Side-chain substitutions in a nanobody against a HigB family toxin

The target was a HigB family toxin of a type II toxin-antitoxin system from Alphaproteobacteria.

Target sequence: MGTCCLRSCVRSLAPSVERWYALVKAANWTSTGDVQKAAPRAKVLNSERVRFEIAGGDFRLVAAFDFRRQIAFVKFVGTHAEYDRIDALTVSHF

Starting nanobody, numbered sequentially along the chain: DVQLVESGGGLVQPGGSLRLSCAASGFTLSTAFLSWFRQAPGKEREFIGAIGGPGGRTYYADSEKGRFTISRDNSKNTLYLQMNSLRPEDTAVYYCAAIDLGFIRLGKDARYWGQGTLVTVSS

A model of the two together, with the target as the first chain:
Amino acid sequence: MGTCCLRSCVRSLAPSVERWYALVKAANWTSTGDVQKAAPRAKVLNSERVRFEIAGGDFRLVAAFDFRRQIAFVKFVGTHAEYDRIDALTVSHF
Amino acid sequence: DVQLVESGGGLVQPGGSLRLSCAASGFTLSTAFLSWFRQAPGKEREFIGAIGGPGGRTYYADSEKGRFTISRDNSKNTLYLQMNSLRPEDTAVYYCAAIDLGFIRLGKDARYWGQGTLVTVSS
């Protein structure tokens, strides 16, 4: 009977990409290690690609980073189910 | 340079419909993450929804499920917001915004904003 009222009381989900963008806009990252420290729930996929959980884990975002040039390239945004169907190391939707 | 210009706002009665447009110039919509926001008098700007990615995937704030539809027309370089079943609480200035997801400079503000279009829902 004690369903968590807290979930129903605070249900304003930030936009999936908008919240991620705010993190990147404030970033001073030079490695995937820096990215992981700033986004502890993220998964480093290789030396340039990181998979993020966004919108409370309902969505996945894959970004490739060029740390020398300080550029991020979003490669994938989609639901958890859609992410399970792509190859995160090679996907290039953007 | 990049410009976003909203149009289609106006006065509408509760229960009515309205379609907003956002004409883009200076960049191509297909590689952008495109969003609609609104700001009601005395309130903070809030996210409505977005479109981007392959096939033009849409994302909506939970509070807007089923009433609003976001679309784009790449041949006209224009983003749309179709609003149905409008309520007085939808009264706000509506803004479009764009982020080029295919090229984001870290630590920089890369978002572009339109100047907004006013929607008033009142009987």
């Amino acid at each position: 009977m004690g369903t968590c009222c807290l979930r129903s009381c605070v249900r304003s989900l930030a936009p999936s990409v908008e919240r991620w963008y705010a993190l990147v806009k404030a970033a001073n990252w030079t490695s995937t290690g820096d990215v992981q420290k700033a986004a502890p729930r993220a998964k480093v996929l290789n030396s340039e690609r990181v998979r993020f959980e966004i919108a409370g884990g309902d969505f996945r975002l894959v970004a490739a980073f060029d740390f020398r040039r300080q550029i991020a390239f979003v490669k994938f945004v989609g639901t958890h189910a859609e992410y399970d169907r792509i190859d995160a190391l090679t996907v290039s939707h953007f | 340079d990049v410009q976003l210009v909203e149009s289609g706002g106006g006065l509408v009665q509760p229960g009515g419909s309205l379609r907003l447009s956002c004409a883009a110039s200076g960049f191509t919509l297909s590689t952008a993450f495109l969003s609609w926001f609104r700001q009601a008098p005395g309130k903070e700007r809030e996210f409505i929804g977005a479109i981007g990615g392959p096939g033009g995937r849409t994302y909506y704030a939970d509070s807007e499920k089923g009433r609003f539809t976001i679309s784009r027309d790449n041949s006209k370089n224009t983003l749309y917001l179709q609003m149905n079943s409008l309520r007085p609480e939808d009264t706000a200035v509506y803004y479009c915004a764009a982020i080029d997801l295919g090229f984001i400079r870290l630590g920089k503000d890369a978002r572009y904003w339109g100047q907004g279009t006013l929607v008033t829902v009142s009987s």

All structures and binding outcomes here were computed predictions, and none was measured.

Trial 1 made the substitutions F33Y, I104L and R105P in the binder. F33 in CDR1 had rested on target V17. In CDR3, I104 had packed against target W20 and A72, while R105 grazed target Q70. Predicted binding was far stronger, and all three were carried forward. Y33 hydrogen-bonded to target E18, which lost its bond to binder S35. L104 added target Y21 and V24, and P105 made only light contact. Fuller hydrophobic packing and a stiffer loop may both have contributed, though no substitution was isolated.

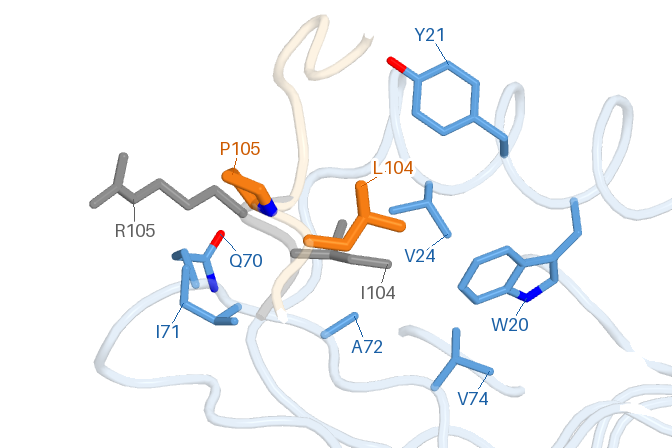
I104L and R105P, with old side chains gray, new ones orange, and target residues including W20, Y21, V24 and A72 blue. Here and below, any dashes link polar atoms that lie close in one sampled model; the discussion ignores those that don't recur across predictions.

Trial 2 combined F103L, L106I and K108R in CDR3. F103 had lain against target I71 and F73, L106 against target F65, Q70 and I71, and K108 had shared a backbone hydrogen bond with target K25. Predicted binding was about the same, so none was kept. Those contacts all survived, and I106 added target A27. These conservative exchanges probably preserved the chemistry that mattered.

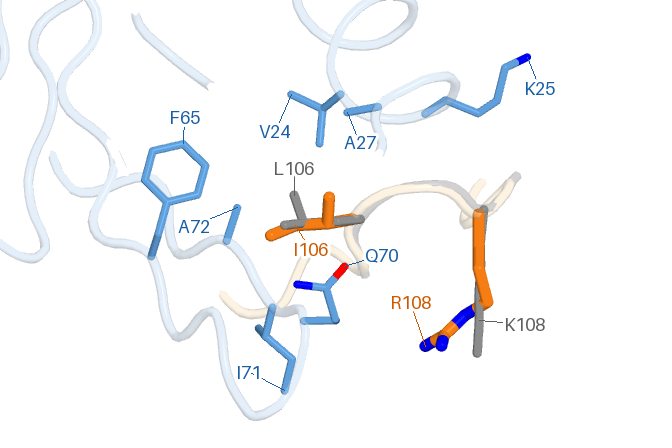
L106I and K108R beside target K25, A27, F65 and I71.

Trial 3 paired L106I and K108R with R57Y in CDR2, where R57 had touched target F59 and formed a salt bridge with target E82. The variant was level by the score, and the best design so far stood. Y57 lay on target V10 and L13, I106 spread onto target V24, A27 and A72, and R108 kept the backbone bond. New packing may have offset the lost salt bridge.

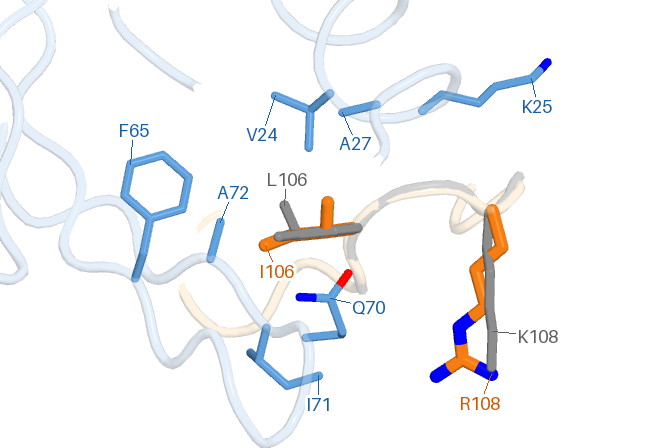
L106I and K108R with target V24, K25, A27 and A72.

Trial 4 introduced F103V, P105D and D109Q. F103 had covered target I71 and F73, P105 had brushed target V24, Q70 and I71, and D109 had hydrogen-bonded to target Y21 and leaned on target K25. The set was expected to hurt greatly and was dropped. The binder shifted, V103 lost target I71, and D105 and Q109 made only glancing contact. The bond from Y33 to target E18 also disappeared. Weakening several loop supports together probably disturbed the wider fit.

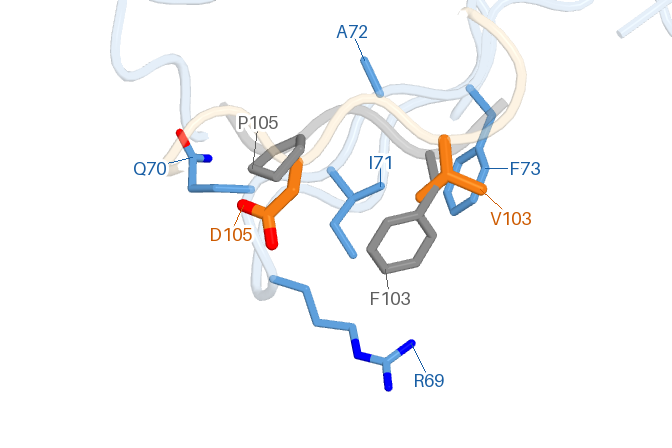
F103V and P105D near target Q70, I71 and F73.

Trial 5 tested I99L, G102R and L106F. I99 had sat on target Y21, G102 had skimmed target F73 and F94, and L106 had occupied the patch around target F65. Predicted binding hardly moved, and nothing was adopted. L99 kept its partner, R102 reached target F94, and F106 added target V24, W29, F67 and A72. The patch apparently had room for a ring, but more contacts brought no net gain.

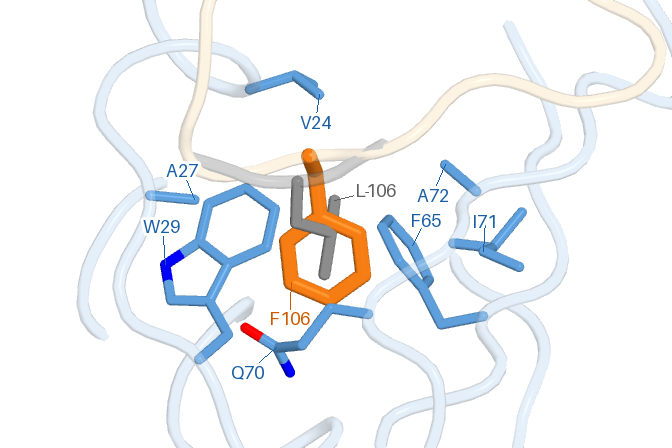
L106F among target V24, W29, F65 and I71.

Trial 6 made R57K, Y59I and L104W. R57 had engaged target F59 and E82, binder Y59 had rested on target P15, and L104 had nestled among target W20, Y21, V24 and A72. The variant was inferior by the score and was set aside. K57 found no lasting partner, I59 met target V10, and W104 added target V74. The pose shifted, breaking the backbone bonds from L101 to target V74 and from K108 to target K25. Crowding by tryptophan, the loss of contact at binder position 57, or both could explain the result.

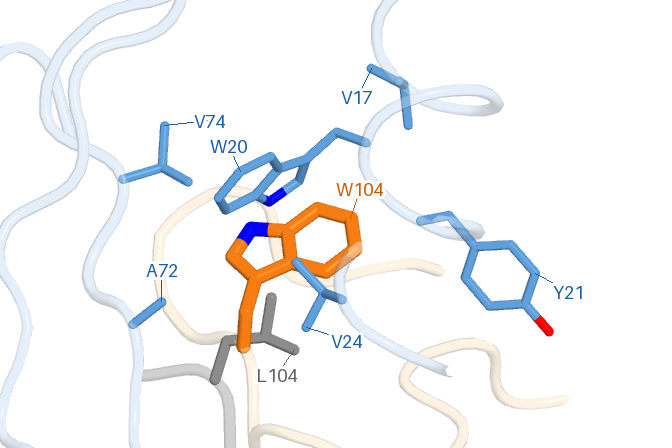
L104W among target W20, Y21, V24, A72 and V74.

Trial 7 brought together R57L, L101V and F103L. R57 had paired with target E82 and F103 had covered target I71 and F73, while L101 had packed against target V74 and F94, bonding to the V74 backbone. Predicted binding was weaker, so these were discarded. L103 kept its contacts, but L57 had no stable ones, and V101 lost the backbone bond and most of the packing. The shorter, beta-branched valine may have fitted poorly, and nothing replaced the salt bridge.

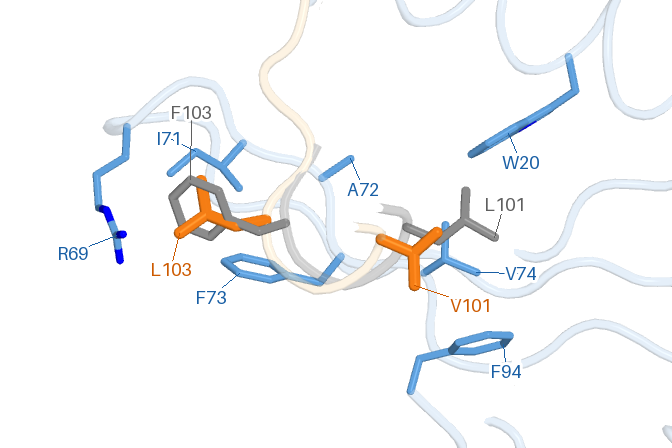
L101V and F103L beside target I71, F73, V74 and F94.

Trial 8 tried I99V, F103Y and R111Y. I99 had touched target Y21, and F103 target I71 and F73. R111 had formed a salt bridge with target E18 and held target Y21 through packing and a backbone hydrogen bond. The combination was expected to hurt and was not kept. Y103 packed as before, but V99 fell out of steady contact. Y111 still touched target Y21 but offered target E18 only a hydrogen bond, and Y33 lost its own bond to that glutamate. A looser hold on this target helix was the likely cause.

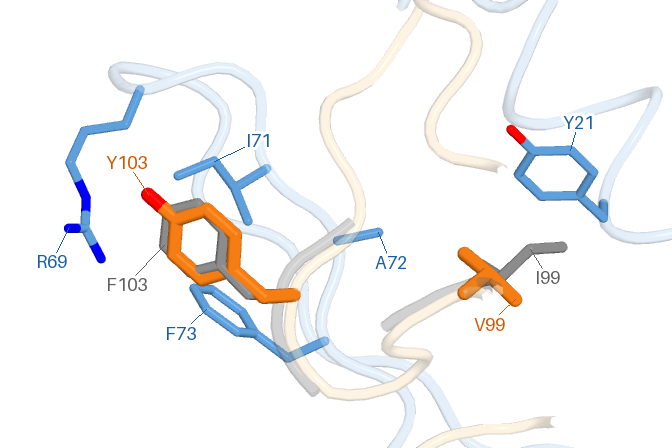
F103Y and I99V with target Y21, I71 and F73.

Trial 9 combined Y59I, G107M and D109M. Y59 had contacted target P15, G107 had bonded backbone to backbone with target V24, and D109 had engaged target Y21 and K25. By the score the variant was far inferior, and it was rejected. It could not be placed reliably on the target, so no new contacts could be read. Losing the aspartate's hydrogen bond and the glycine's backbone freedom was a possible explanation.

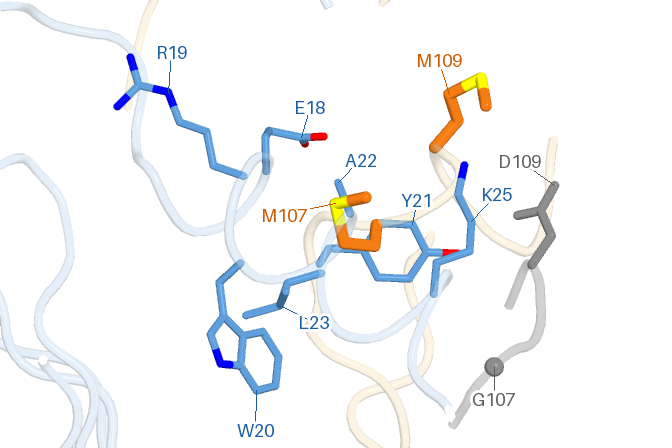
D109M and G107M, overlaid on the earlier design's pose, near target Y21, A22 and K25.

Trial 10 introduced L106Y, K108D and R111V. L106 had lain by target F65, Q70 and I71, K108 had bonded to the backbone of target K25, and R111 had held target E18 and Y21. Predicted binding was far weaker, and the best design so far stayed. The binding arrangement was too uncertain to interpret. On chemical grounds, valine could not replace the salt bridge, and the loop's more negative charge may have suited target E18 poorly.

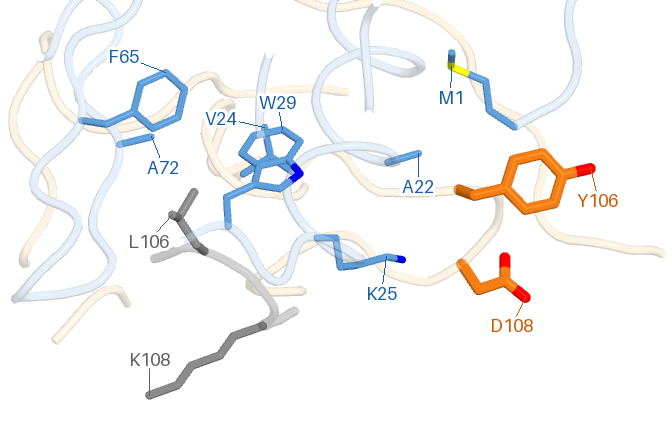
L106Y and K108D, overlaid on the earlier design's pose, near target V24, K25, W29 and F65.

Trial 11 made S35T, G102D and P105G. All three old residues had made only slight contact: S35 with target E18, G102 with target F73 and F94, and P105 with target V24, Q70 and I71. These substitutions were expected to hurt severely and were dropped. The new residues also stayed marginal, and Y33 gained a bond to the backbone of target A14, so the contacts did not explain the result. A floppier loop or a carboxylate beside aromatic rings might have been responsible.

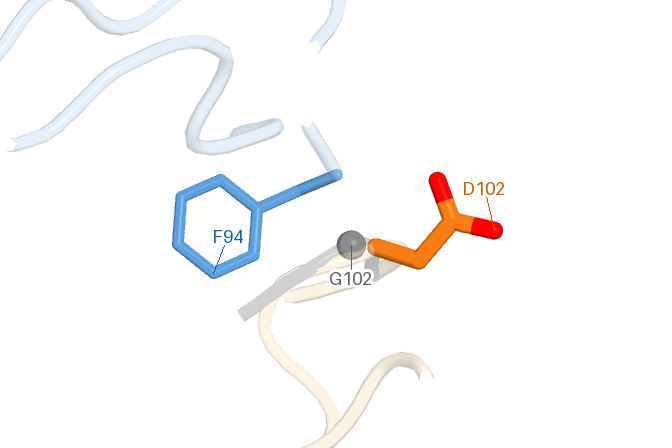
G102D next to target F94.

Trial 12 tested T31N, G52L and L106I. T31 had grazed target F94, G52 in CDR2 had lacked a steady partner, and L106 had packed against target F65, Q70 and I71. The variant was superior by the score and became the best design so far. N31 lightly touched target H93 and F94, L52 reached target V77 and F94, and I106 kept the leucine's contacts. The new hydrophobic packing by L52 was a plausible reason, although it was never tested alone.

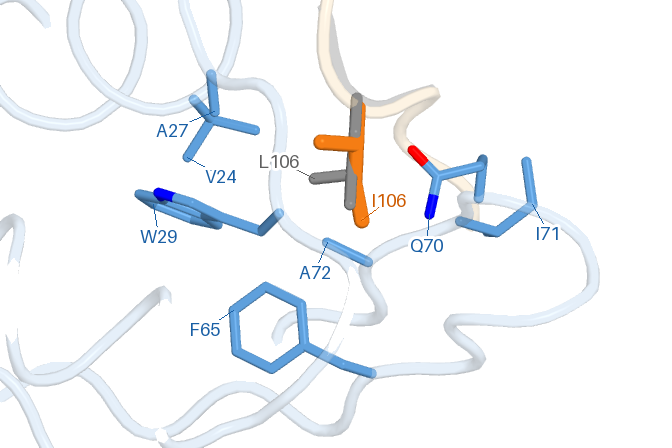
L106I beside target F65, Q70 and I71.

Trial 13 made R57Y alone, replacing the arginine that had formed a salt bridge with target E82. Predicted binding was stronger, and the substitution was carried forward. Y57 packed against target V10, L13 and F59 and hydrogen-bonded to target E82, while L52 moved from target V77 and F94 to L13 and V17. Tyrosine apparently satisfied both the nonpolar patch and its acidic neighbour. In trial 3 it had lacked that hydrogen bond and the nearby L52, which suggested that its value depended on context.

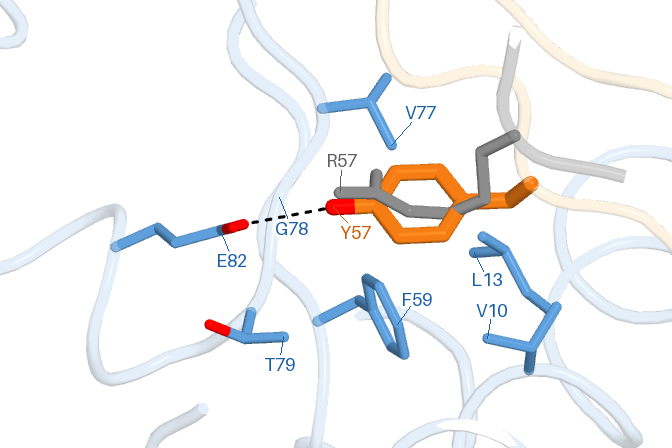
R57Y among target V10, L13, F59 and E82.

Trial 14 made N31S in CDR1, where the asparagine had by now settled against target F94. This was expected neither to help nor to hurt, and N31 stayed. Serine made the same contact, so either small polar residue seemed adequate.

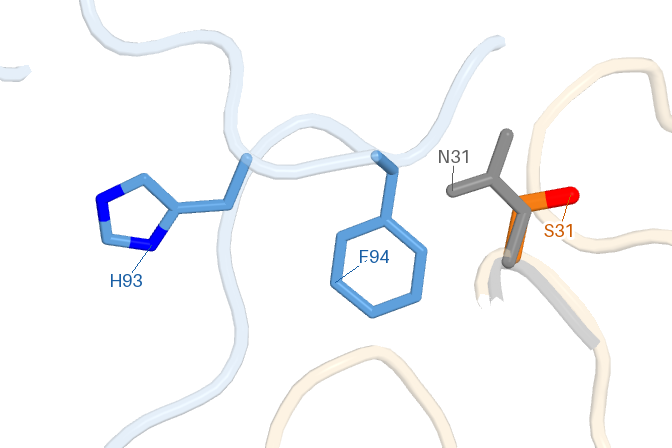
N31S near target H93 and F94.

Trial 15 tested F103Y by itself, at the ring that had covered target I71 and F73. Predicted binding was essentially unchanged, and F103 remained. Y103 touched the same pair, and its hydroxyl seemed to add nothing. This suggested that the other two substitutions had caused the loss in trial 8.

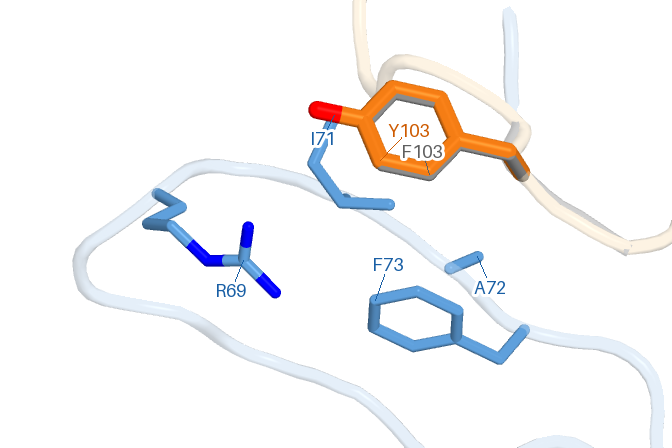
F103Y beside target I71 and F73.

Trial 16 combined Y33I, T58W and G107Q. Y33 had contacted target A14, V17 and E18, hydrogen-bonding to the glutamate. T58 had brushed target V10, and G107 had bonded to the backbone of target V24. Predicted binding was much weaker, and the set was discarded. I33 retained only target V17, W58 stayed peripheral, and Y57 lost target V10 as binder Y59 gained it. Q107 kept the backbone bond and added target A27 and N28. Losing the ring and hydroxyl of Y33 was a likely cost, though replacing glycine may also have strained the loop.

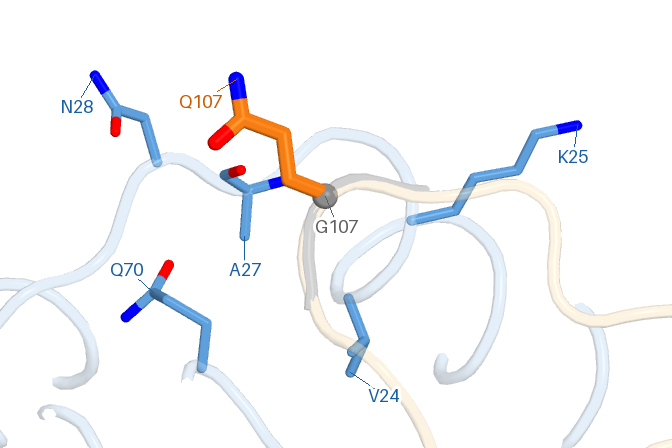
G107Q with target V24, K25, A27 and N28.

The overall best design came from trial 13. It carried T31N, F33Y, G52L, R57Y, I104L, R105P and L106I, and its predicted binding was far stronger than that of the starting nanobody, with a confidently modelled interface.

Final sequence: DVQLVESGGGLVQPGGSLRLSCAASGFTLSNAYLSWFRQAPGKEREFIGAILGPGGYTYYADSEKGRFTISRDNSKNTLYLQMNSLRPEDTAVYYCAAIDLGFLPIGKDARYWGQGTLVTVSS

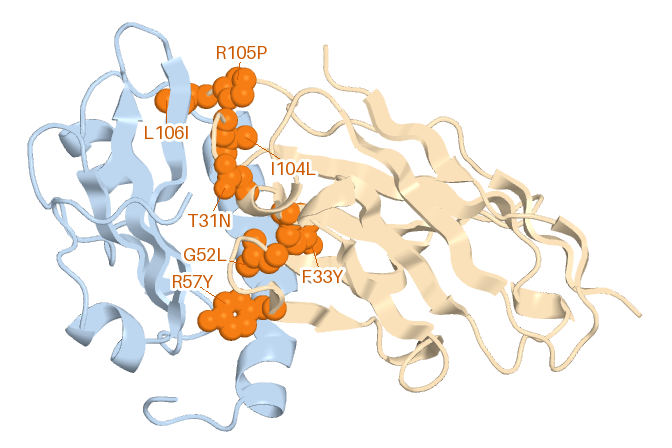
The whole final complex, with the target pale blue, the binder pale orange and side chains that differ from the start as orange spheres.

The predictions favored a CDR3 whose backbone hydrogen-bonded to target V74, A72, Q70, V24 and K25 while its hydrophobic side chains covered the surrounding surface. The best design had leucine at binder positions 101 and 104. Position 103 accepted phenylalanine, tyrosine or leucine, and position 106 leucine, isoleucine or phenylalanine. Along the target helix, the favored arrangement had binder Y33 and R111 engaging target E18, with binder D109 and an isoleucine or leucine at position 99 on target Y21. In CDR2, it had L52 on nonpolar surface and Y57 combining packing with a hydrogen bond to target E82.

The predictions disfavored combinations that shortened binder residues 99, 101 or 103 to valine, put tryptophan at 104, left 57 without a partner, or removed the polar contacts at 33, 109 or 111. Sets that replaced binder P105 or G107, or put aspartate at 102 or 108, also fared poorly. Each of these losses came from several substitutions made together, so the case against any single one remained an inference.